# Mutating a nanobody against an HNH nuclease domain protein

The target is an HNH nuclease domain-containing protein from Cupriavidus taiwanensis, and the sequence here may be just one domain of it. The binder is a 118-residue nanobody.

Target sequence: MSSQKFSAAQREAIYKAHNGKCVYTRQLLDLASFHIDHVVPEELADDQTALEEVKRKLNLDEKFDLFGYANLLLATPGANMQKGSRVFNPDDCRFYLGIAEAKKPDVLGHLRVIAS

Starting nanobody: EVQLQASGGGLVQPGGSLRLSCAASGINFFKFHMSWYRQAPGKQREVVATILRDHITAYQDSVEGRFTISRDMAKNTVYLQMNSLKPEDTAVYFCNAINGRGPPLFYWGQGTQVTVSS

Co-folded model of the target and the binder:
């Protein structure tokens, strides 16, 4: 469950960048009800020791932004709830973070067009 | 009052084609995203194709390359061109309009039945 708030423009930009597909199931997502999933769980914002340990294990830059587009993926509500606040093993985390990082320029590009 | 009416279904052989239409009244199409859903017997309803208000499209993997969603702004109508139909495409097809926030605004009446059978 994410406490990060997303504007309508942000939700649309992320949807477009990821081709409307759930990263876990590949299902085309209902525009009205899709979730935005944090690969490294958002809950770690409240536990700096745990967050630093995850960053160390994943060899993430000190500038890694837990709330940035490089940590965000699309998911069905069911797949997102199944994952919950779990941290994937390091290889899976790197895989999913790689997907999100690759899409970040597209998210920013769509956001600029939508916002103009 | 907004109304959406899906039509154009029928019985077709595998490999055949159908074009579904969703005529809309009471809405301004450029403000809405439009989607086609389908529901097969005993299955959950699924989104098969979406066209955003800026004309960007997205497709379910199982239909991509075979189905094409489009719209005619002058006729206030959304289409689903379905080619290379397979028995697994058999379902009732529905359309809806979404204004970019929250749940779908509209489902109208009965969908249109598509049956793919030899």
């Amino acid at each position: 469950m994410s406490s990060q708030k997303f504007s309508a423009a942000q939700r649309e930009a992320i949807y477009k960048a990821h081709n409307g597909k759930c990263v876990y199931t590949r299902q085309l997502l209902d525009l009205a009800s899709f979730h935005i999933d944090h690969v490294v769980p958002e809950e770690l914002a409240d536990d700096q020791t745990a967050l630093e340990e995850v960053k160390r294990k994943l060899n993430l830059d000190e500038k890694f932004d837990l709330f940035g587009y490089a940590n965000l993926l699309l998911a069905t509500p069911g797949a997102n709830m199944q994952k919950g606040s779990r941290v994937f093993n390091p290889d899976d985390c790197r895989f999913y973070l790689g997907i999100a990082e690759a899409k970040k320029p597209d998210v920013l590009g769509h956001l600029r067009v939508i916002a103009s | 009052e907004v109304q959406l009416q899906a039509s154009g279904g029928g019985l077709v052989q595998p490999g055949g084609s159908l074009r579904l239409s969703c005529a809309a009244s009471g809405i301004n199409f450029f403000k809405f995203h439009m989607s086609w859903y389908r529901q097969a017997p005993g299955k959950q309803r699924e989104v098969v194709a979406t066209i955003l208000r800026d004309h960007i499209t997205a497709y379910q993997d199982s239909v991509e390359g075979r189905f094409t969603i489009s719209r005619d702004m002058a006729k206030n109508t959304v289409y689903l061109q379905m080619n290379s139909l397979k028995p697994e495409d058999t379902a009732v097809y529905f359309c809806n309009a979404i204004n970019g926030r929250g749940p779908p605004l509209f489902y109208w009446g009965q969908g249109t039945q598509v049956t793919v059978s030899s």

The site on the target combines a helical stretch, carrying E12, Y15 and K16, with loop residues including N19, K21, R26 and L28 through A32. It offers both charged side chains and hydrophobic surface. Positions are numbered sequentially along each chain, without an antibody numbering scheme.

Every structure and binding outcome here is computed, not measured. A script picks the mutations, and each variant is made from the best design so far and compared with it.

## H33L/Y59F

The binder's H33, in CDR1, rests against target L31, while Y59, in CDR2, makes a backbone hydrogen bond with target K21. Predicted affinity with H33L/Y59F declines sharply from the starting design.

The variant has no reliable docked structure. Both mutations remove polar groups that may matter, but their effects can't be separated.

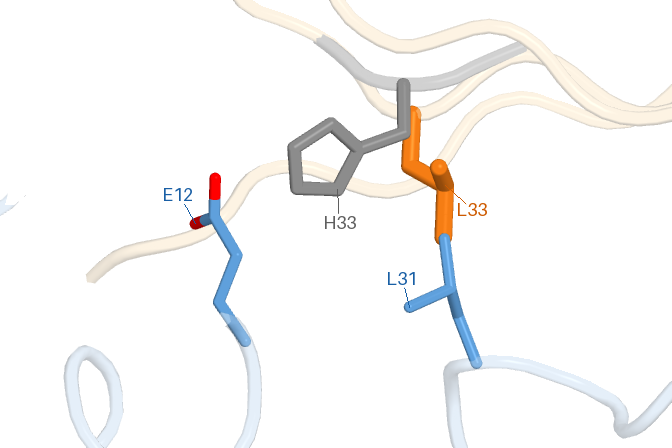
H33L near target E12 and L31, with the variant laid onto the earlier design's pose, the old side chain gray, the new one orange and target residues blue. Only one of the repeated predictions is pictured each time, with dashes for its possible hydrogen bonds; the description keeps to bonds found in a majority of the models.

## D54W

D54, in the binder's CDR2, forms a salt bridge with target K16 but also lies near the like charge of target E12. With D54W, the nanobody is predicted to bind much more weakly.

Its position on the target becomes uncertain. Tryptophan removes the repulsion along with the salt bridge, and its large ring probably suits this charged spot poorly.

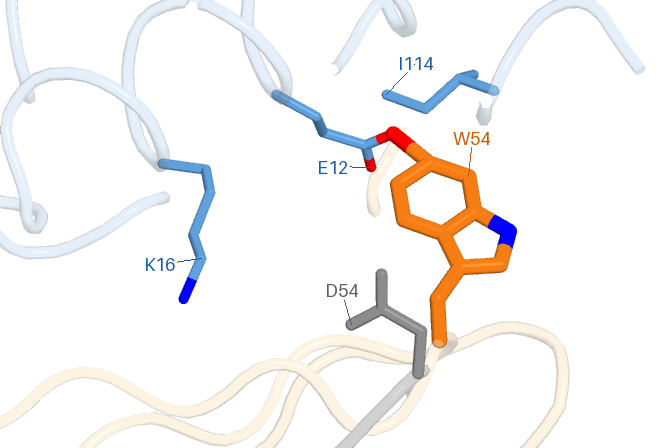
D54W with target E12, K16 and I114.

## R53P/H55G

In CDR2, the binder's R53 pairs with target E12 in a salt bridge, and H55 has no consistent contact. R53P/H55G is expected to lower affinity.

No dependable pose emerges. Losing the charge pair is one plausible cause, though proline and glycine could also reshape the loop.

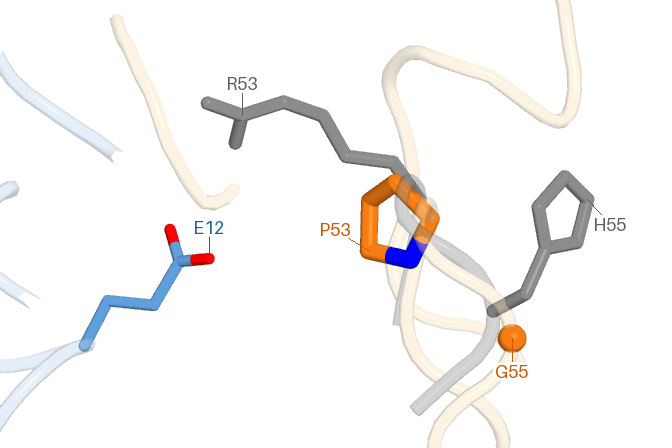
R53P and H55G with target E12.

## I98L

The binder's I98, in CDR3, only grazes target D30 and L31. Predicted affinity with I98L shows no real departure from the best design so far.

Leucine settles against target L31 and A32, but trading one similar hydrophobic side chain for another apparently adds little. Isoleucine stays.

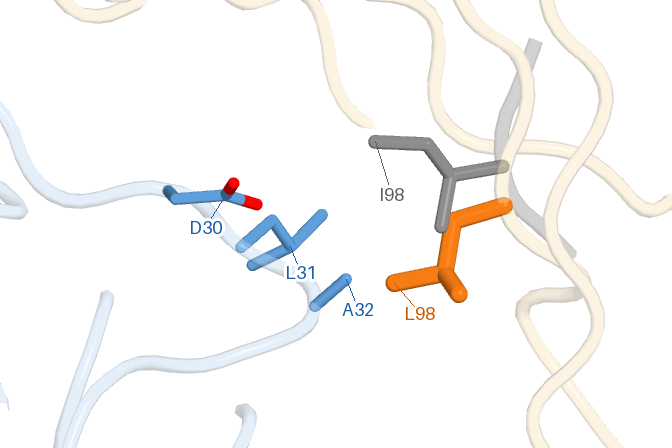
I98L with target D30, L31 and A32.

## L52D/P103S

The binder's L52, in CDR2, lies against target K16 and L31, while P103, in CDR3, makes no lasting contact. This variant is predicted to bind far more weakly.

The model can't place it with confidence. Burying a charge against target L31 is likely to be costly, even with a lysine nearby, although P103S may share the blame.

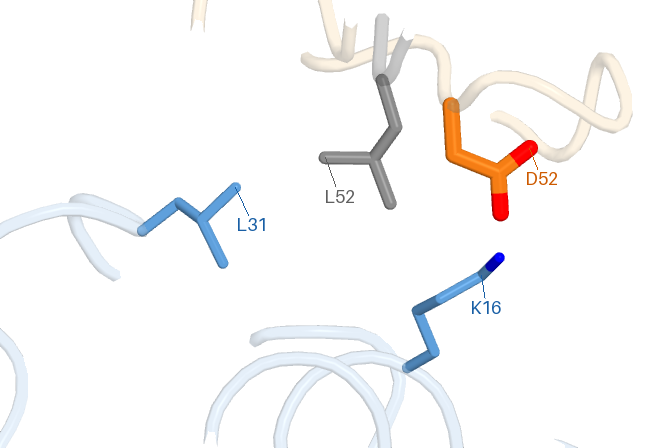
L52D with target K16 and L31.

## D54E

This mutation lengthens the binder's D54, the partner of target K16, by one carbon and keeps its charge. D54E is expected to reduce affinity greatly.

There is no trustworthy pose, so charge alone doesn't seem to be enough. Aspartate's short reach may be what lets it meet K16 beside target E12, or it may support the shape of CDR2.

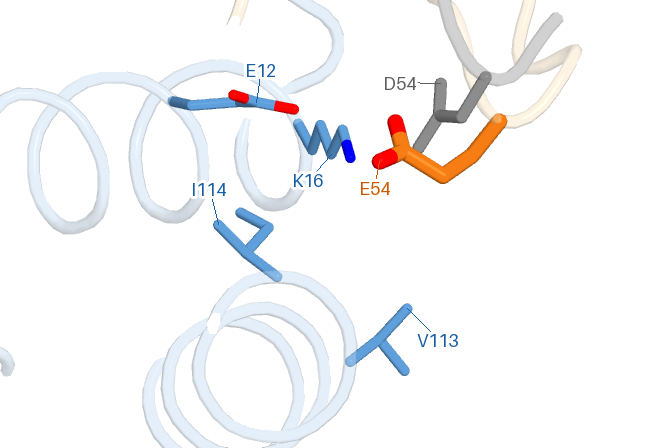
D54E with target E12, K16, V113 and I114.

## R53N

Here the binder's R53, which bridges to target E12, changes on its own to a shorter, neutral residue. Predicted affinity with R53N falls below the best design so far.

Asparagine finds no regular partner on the target. Together with the earlier proline variant, this suggests that arginine's charge and reach help in the starting design.

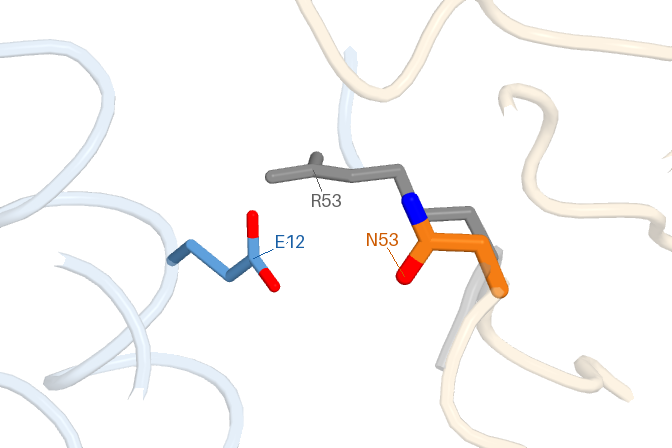
R53N with target E12.

## A58N/Y59R

The binder's A58, in CDR2, brushes target N19 and L28, and its neighbor Y59 has the backbone hydrogen bond with target K21. With A58N/Y59R, the nanobody is predicted to bind more weakly.

Its docking is uncertain. Arginine might be unwelcome near the positive K21, or asparagine might fit poorly beside L28, and this pair can't tell us which.

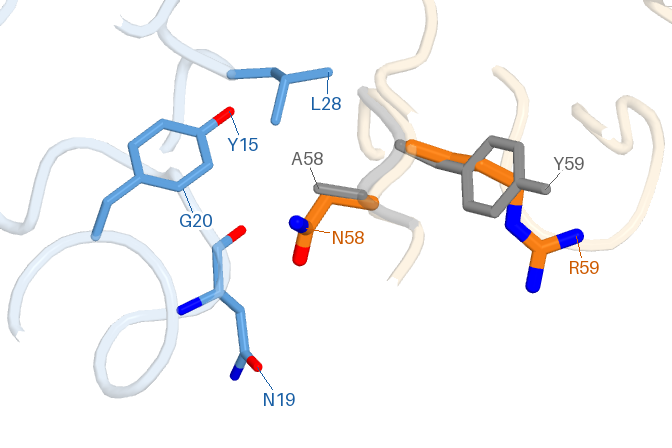
A58N and Y59R with target Y15, N19, G20 and L28.

## G100T

G100, in the binder's CDR3, has no stable contact with the target. G100T is expected to leave affinity about where it is.

Threonine does reach target L31, but the added contact seems too minor to matter. Glycine is kept.

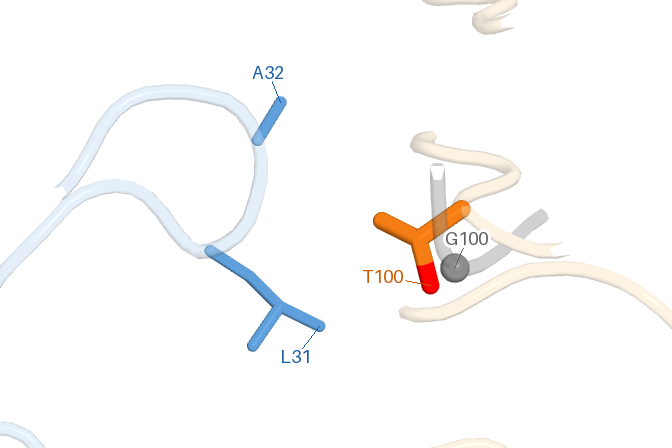
G100T with target L31 and A32.

## D54L/P103T

This variant replaces the binder's D54, salt-bridged to target K16, and P103, which has no persistent contact. Predicted affinity with D54L/P103T drops steeply.

The model finds no convincing placement. P103T may contribute, but the result matches the tryptophan and glutamate variants, suggesting that position 54 needs both aspartate's charge and its size.

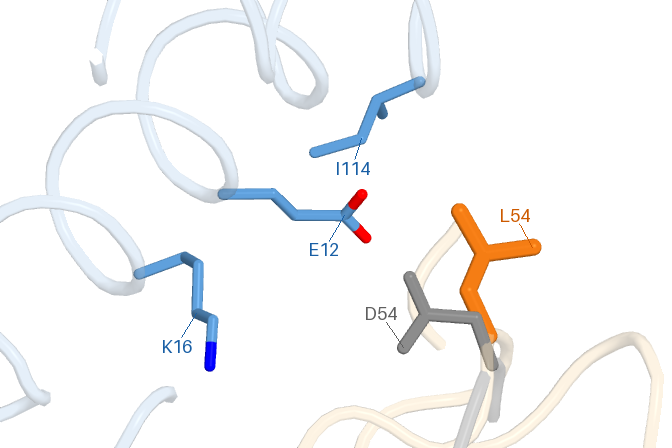
D54L with target E12, K16 and I114.

## T50M

The binder's T50, in CDR2, makes glancing contact with target Y15, L28 and L31. With methionine there, the nanobody is predicted to bind more weakly.

No reliable pose shows why. Those neighbors are largely hydrophobic, but there may be too little room among them for a longer side chain.

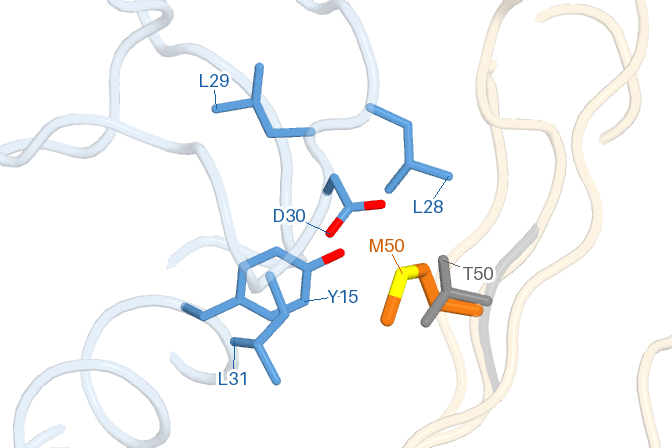
T50M with target Y15, L28, L29, D30 and L31.

## L52F/P104I

The binder's L52 sits against target K16 and L31, and P104, in CDR3, against target A32. L52F/P104I is expected to raise affinity, and it becomes the best design so far.

F52 keeps both of leucine's contacts and adds target E12 and Y15, while I104 only skims A32. The binder's H33 also gains a hydrogen bond to E12. The broad aromatic ring is a plausible source of the gain, and a hydrophobic preference would fit the earlier aspartate result, but neither mutation is tested alone.

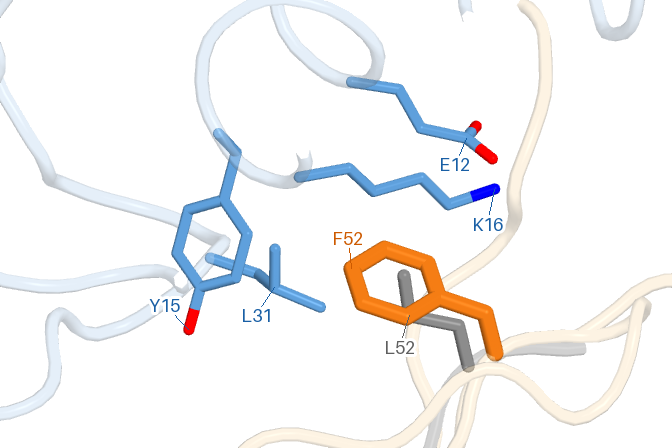
L52F with target E12, Y15, K16 and L31.

## A58F

In this new background, the binder's A58 lightly touches target Y15, N19 and L28. Predicted affinity with A58F improves on the best design so far, and the mutation is carried forward.

Phenylalanine lies against target Y15, K16 and N19. It probably covers surface that alanine is too small to reach, including the tyrosine ring and the hydrocarbon part of the lysine.

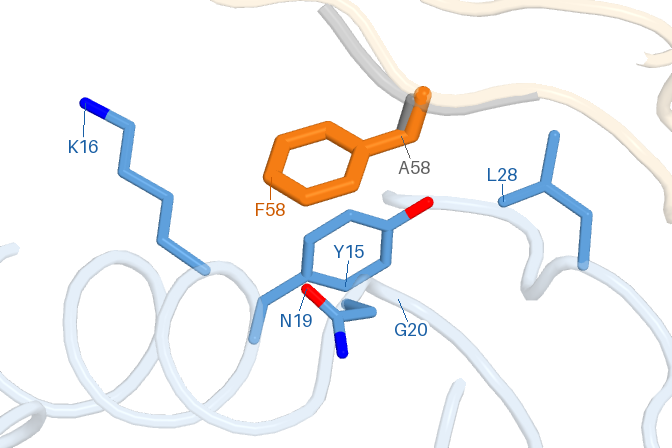
A58F with target Y15, K16, N19, G20 and L28.

## F30S/I98L

The binder's F30, in CDR1, has no consistent contact, while I98 now rests on target L31 and A32. With F30S/I98L, the nanobody is predicted to bind about as strongly as the best design so far.

S30 also stays clear of the target, and L98 packs only against L31. The binder's R101 picks up a hydrogen bond to the backbone of target I114, with no evident net benefit. Neither mutation is kept.

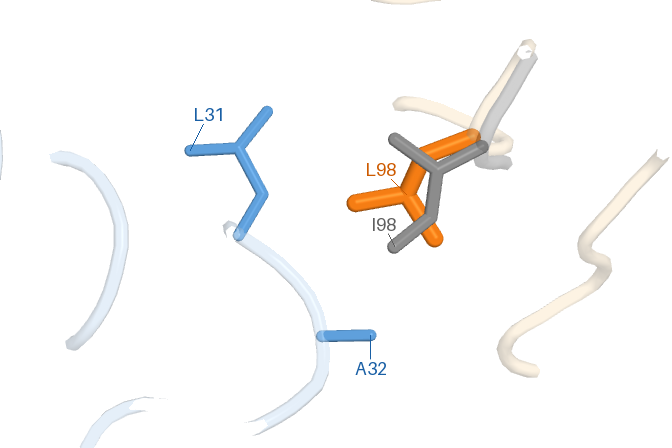
I98L with target L31 and A32.

## S35M

S35, in the binder's CDR1, just reaches target L31. S35M is expected to increase affinity, and it joins the best design so far.

Methionine packs against both D30 and L31 of the target. Its flexible, nonpolar side chain likely fills space that serine leaves open, space that position 50 seems to lack.

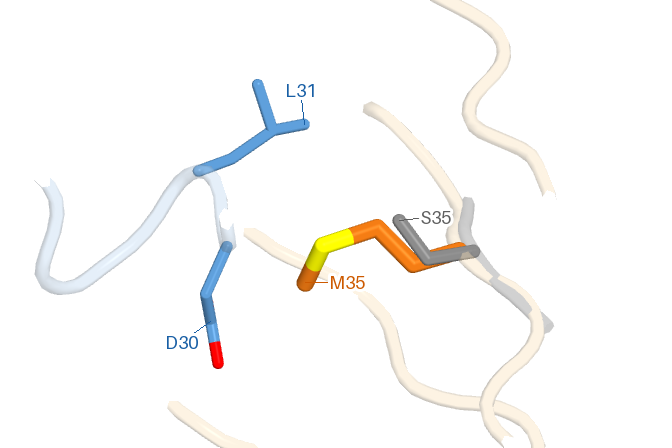
S35M with target D30 and L31.

## F58P

The binder's F58 covers target Y15, K16 and N19. Predicted affinity with F58P declines from the best design so far, so phenylalanine stays.

Proline packs against target L28 instead, and the binder's M35 loses its contact with target D30. A hydrogen bond from binder H33 to target E12 appears but evidently doesn't compensate. As with alanine, a small side chain probably leaves too much of the helix uncovered.

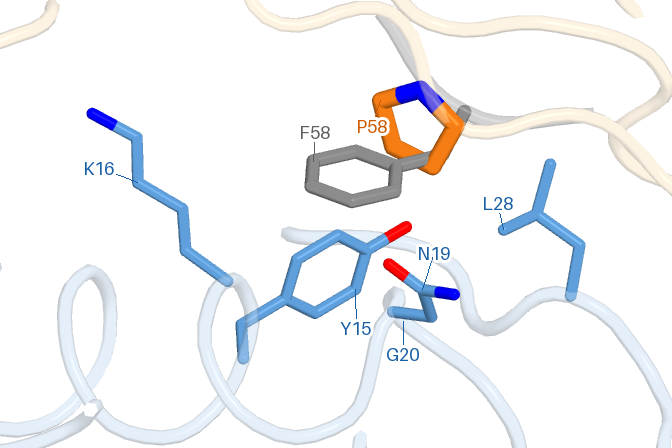
F58P with target Y15, K16, N19, G20 and L28.

## The final design

The best design overall is S35M/L52F/A58F/P104I. Its modelled interface is confident, and it is predicted to bind far better than the starting nanobody.

Final nanobody: EVQLQASGGGLVQPGGSLRLSCAASGINFFKFHMMWYRQAPGKQREVVATIFRDHITFYQDSVEGRFTISRDMAKNTVYLQMNSLKPEDTAVYFCNAINGRGPILFYWGQGTQVTVSS

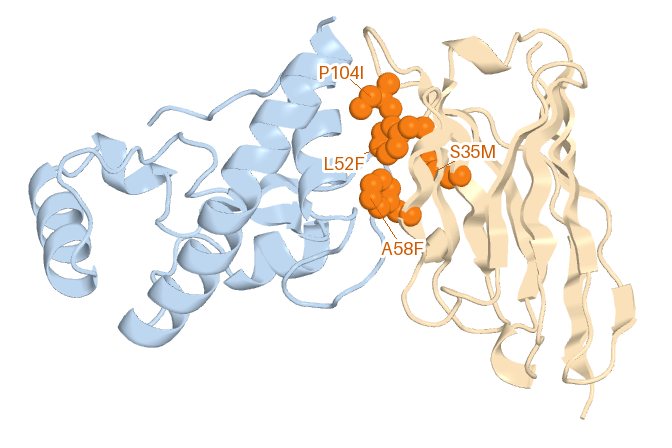
The final complex, with the target pale blue, the binder pale orange and side chains that differ from the start shown as orange spheres.

## What this target wants

The predictions favor hydrophobic cover over two neighboring patches. On the target's helix, around Y15 and K16, they favor phenylalanine at binder position 58 and probably at 52, with I56 alongside. Around target L31, they favor methionine at binder position 35, among H33, T50, F52 and I98. Binder I104 meets target A32, though its own contribution is unknown.

Polar contacts frame this core. Binder D54 pairs with target K16, and every variant that replaces it is predicted to bind far worse. Arginine is favored at binder position 53 in the starting design, although its salt bridge is absent from the final model. Binder Y59 keeps its backbone hydrogen bond with target K21. In the framework, binder Y37 hydrogen-bonds to target D30, V47 packs against L28 and D30, and D61 pairs with K21 and R26, but these three are never mutated.

The predictions argue against replacing binder D54, even with glutamate, and against methionine at 50 or proline at 58. More tentatively, they disfavor an acid at 52 and the paired changes involving H33 or Y59. Small additions at binder positions 98 and 100 change little, so a new contact isn't enough by itself. Extra bulk appears to pay where there is room for it, as at binder positions 35 and 58.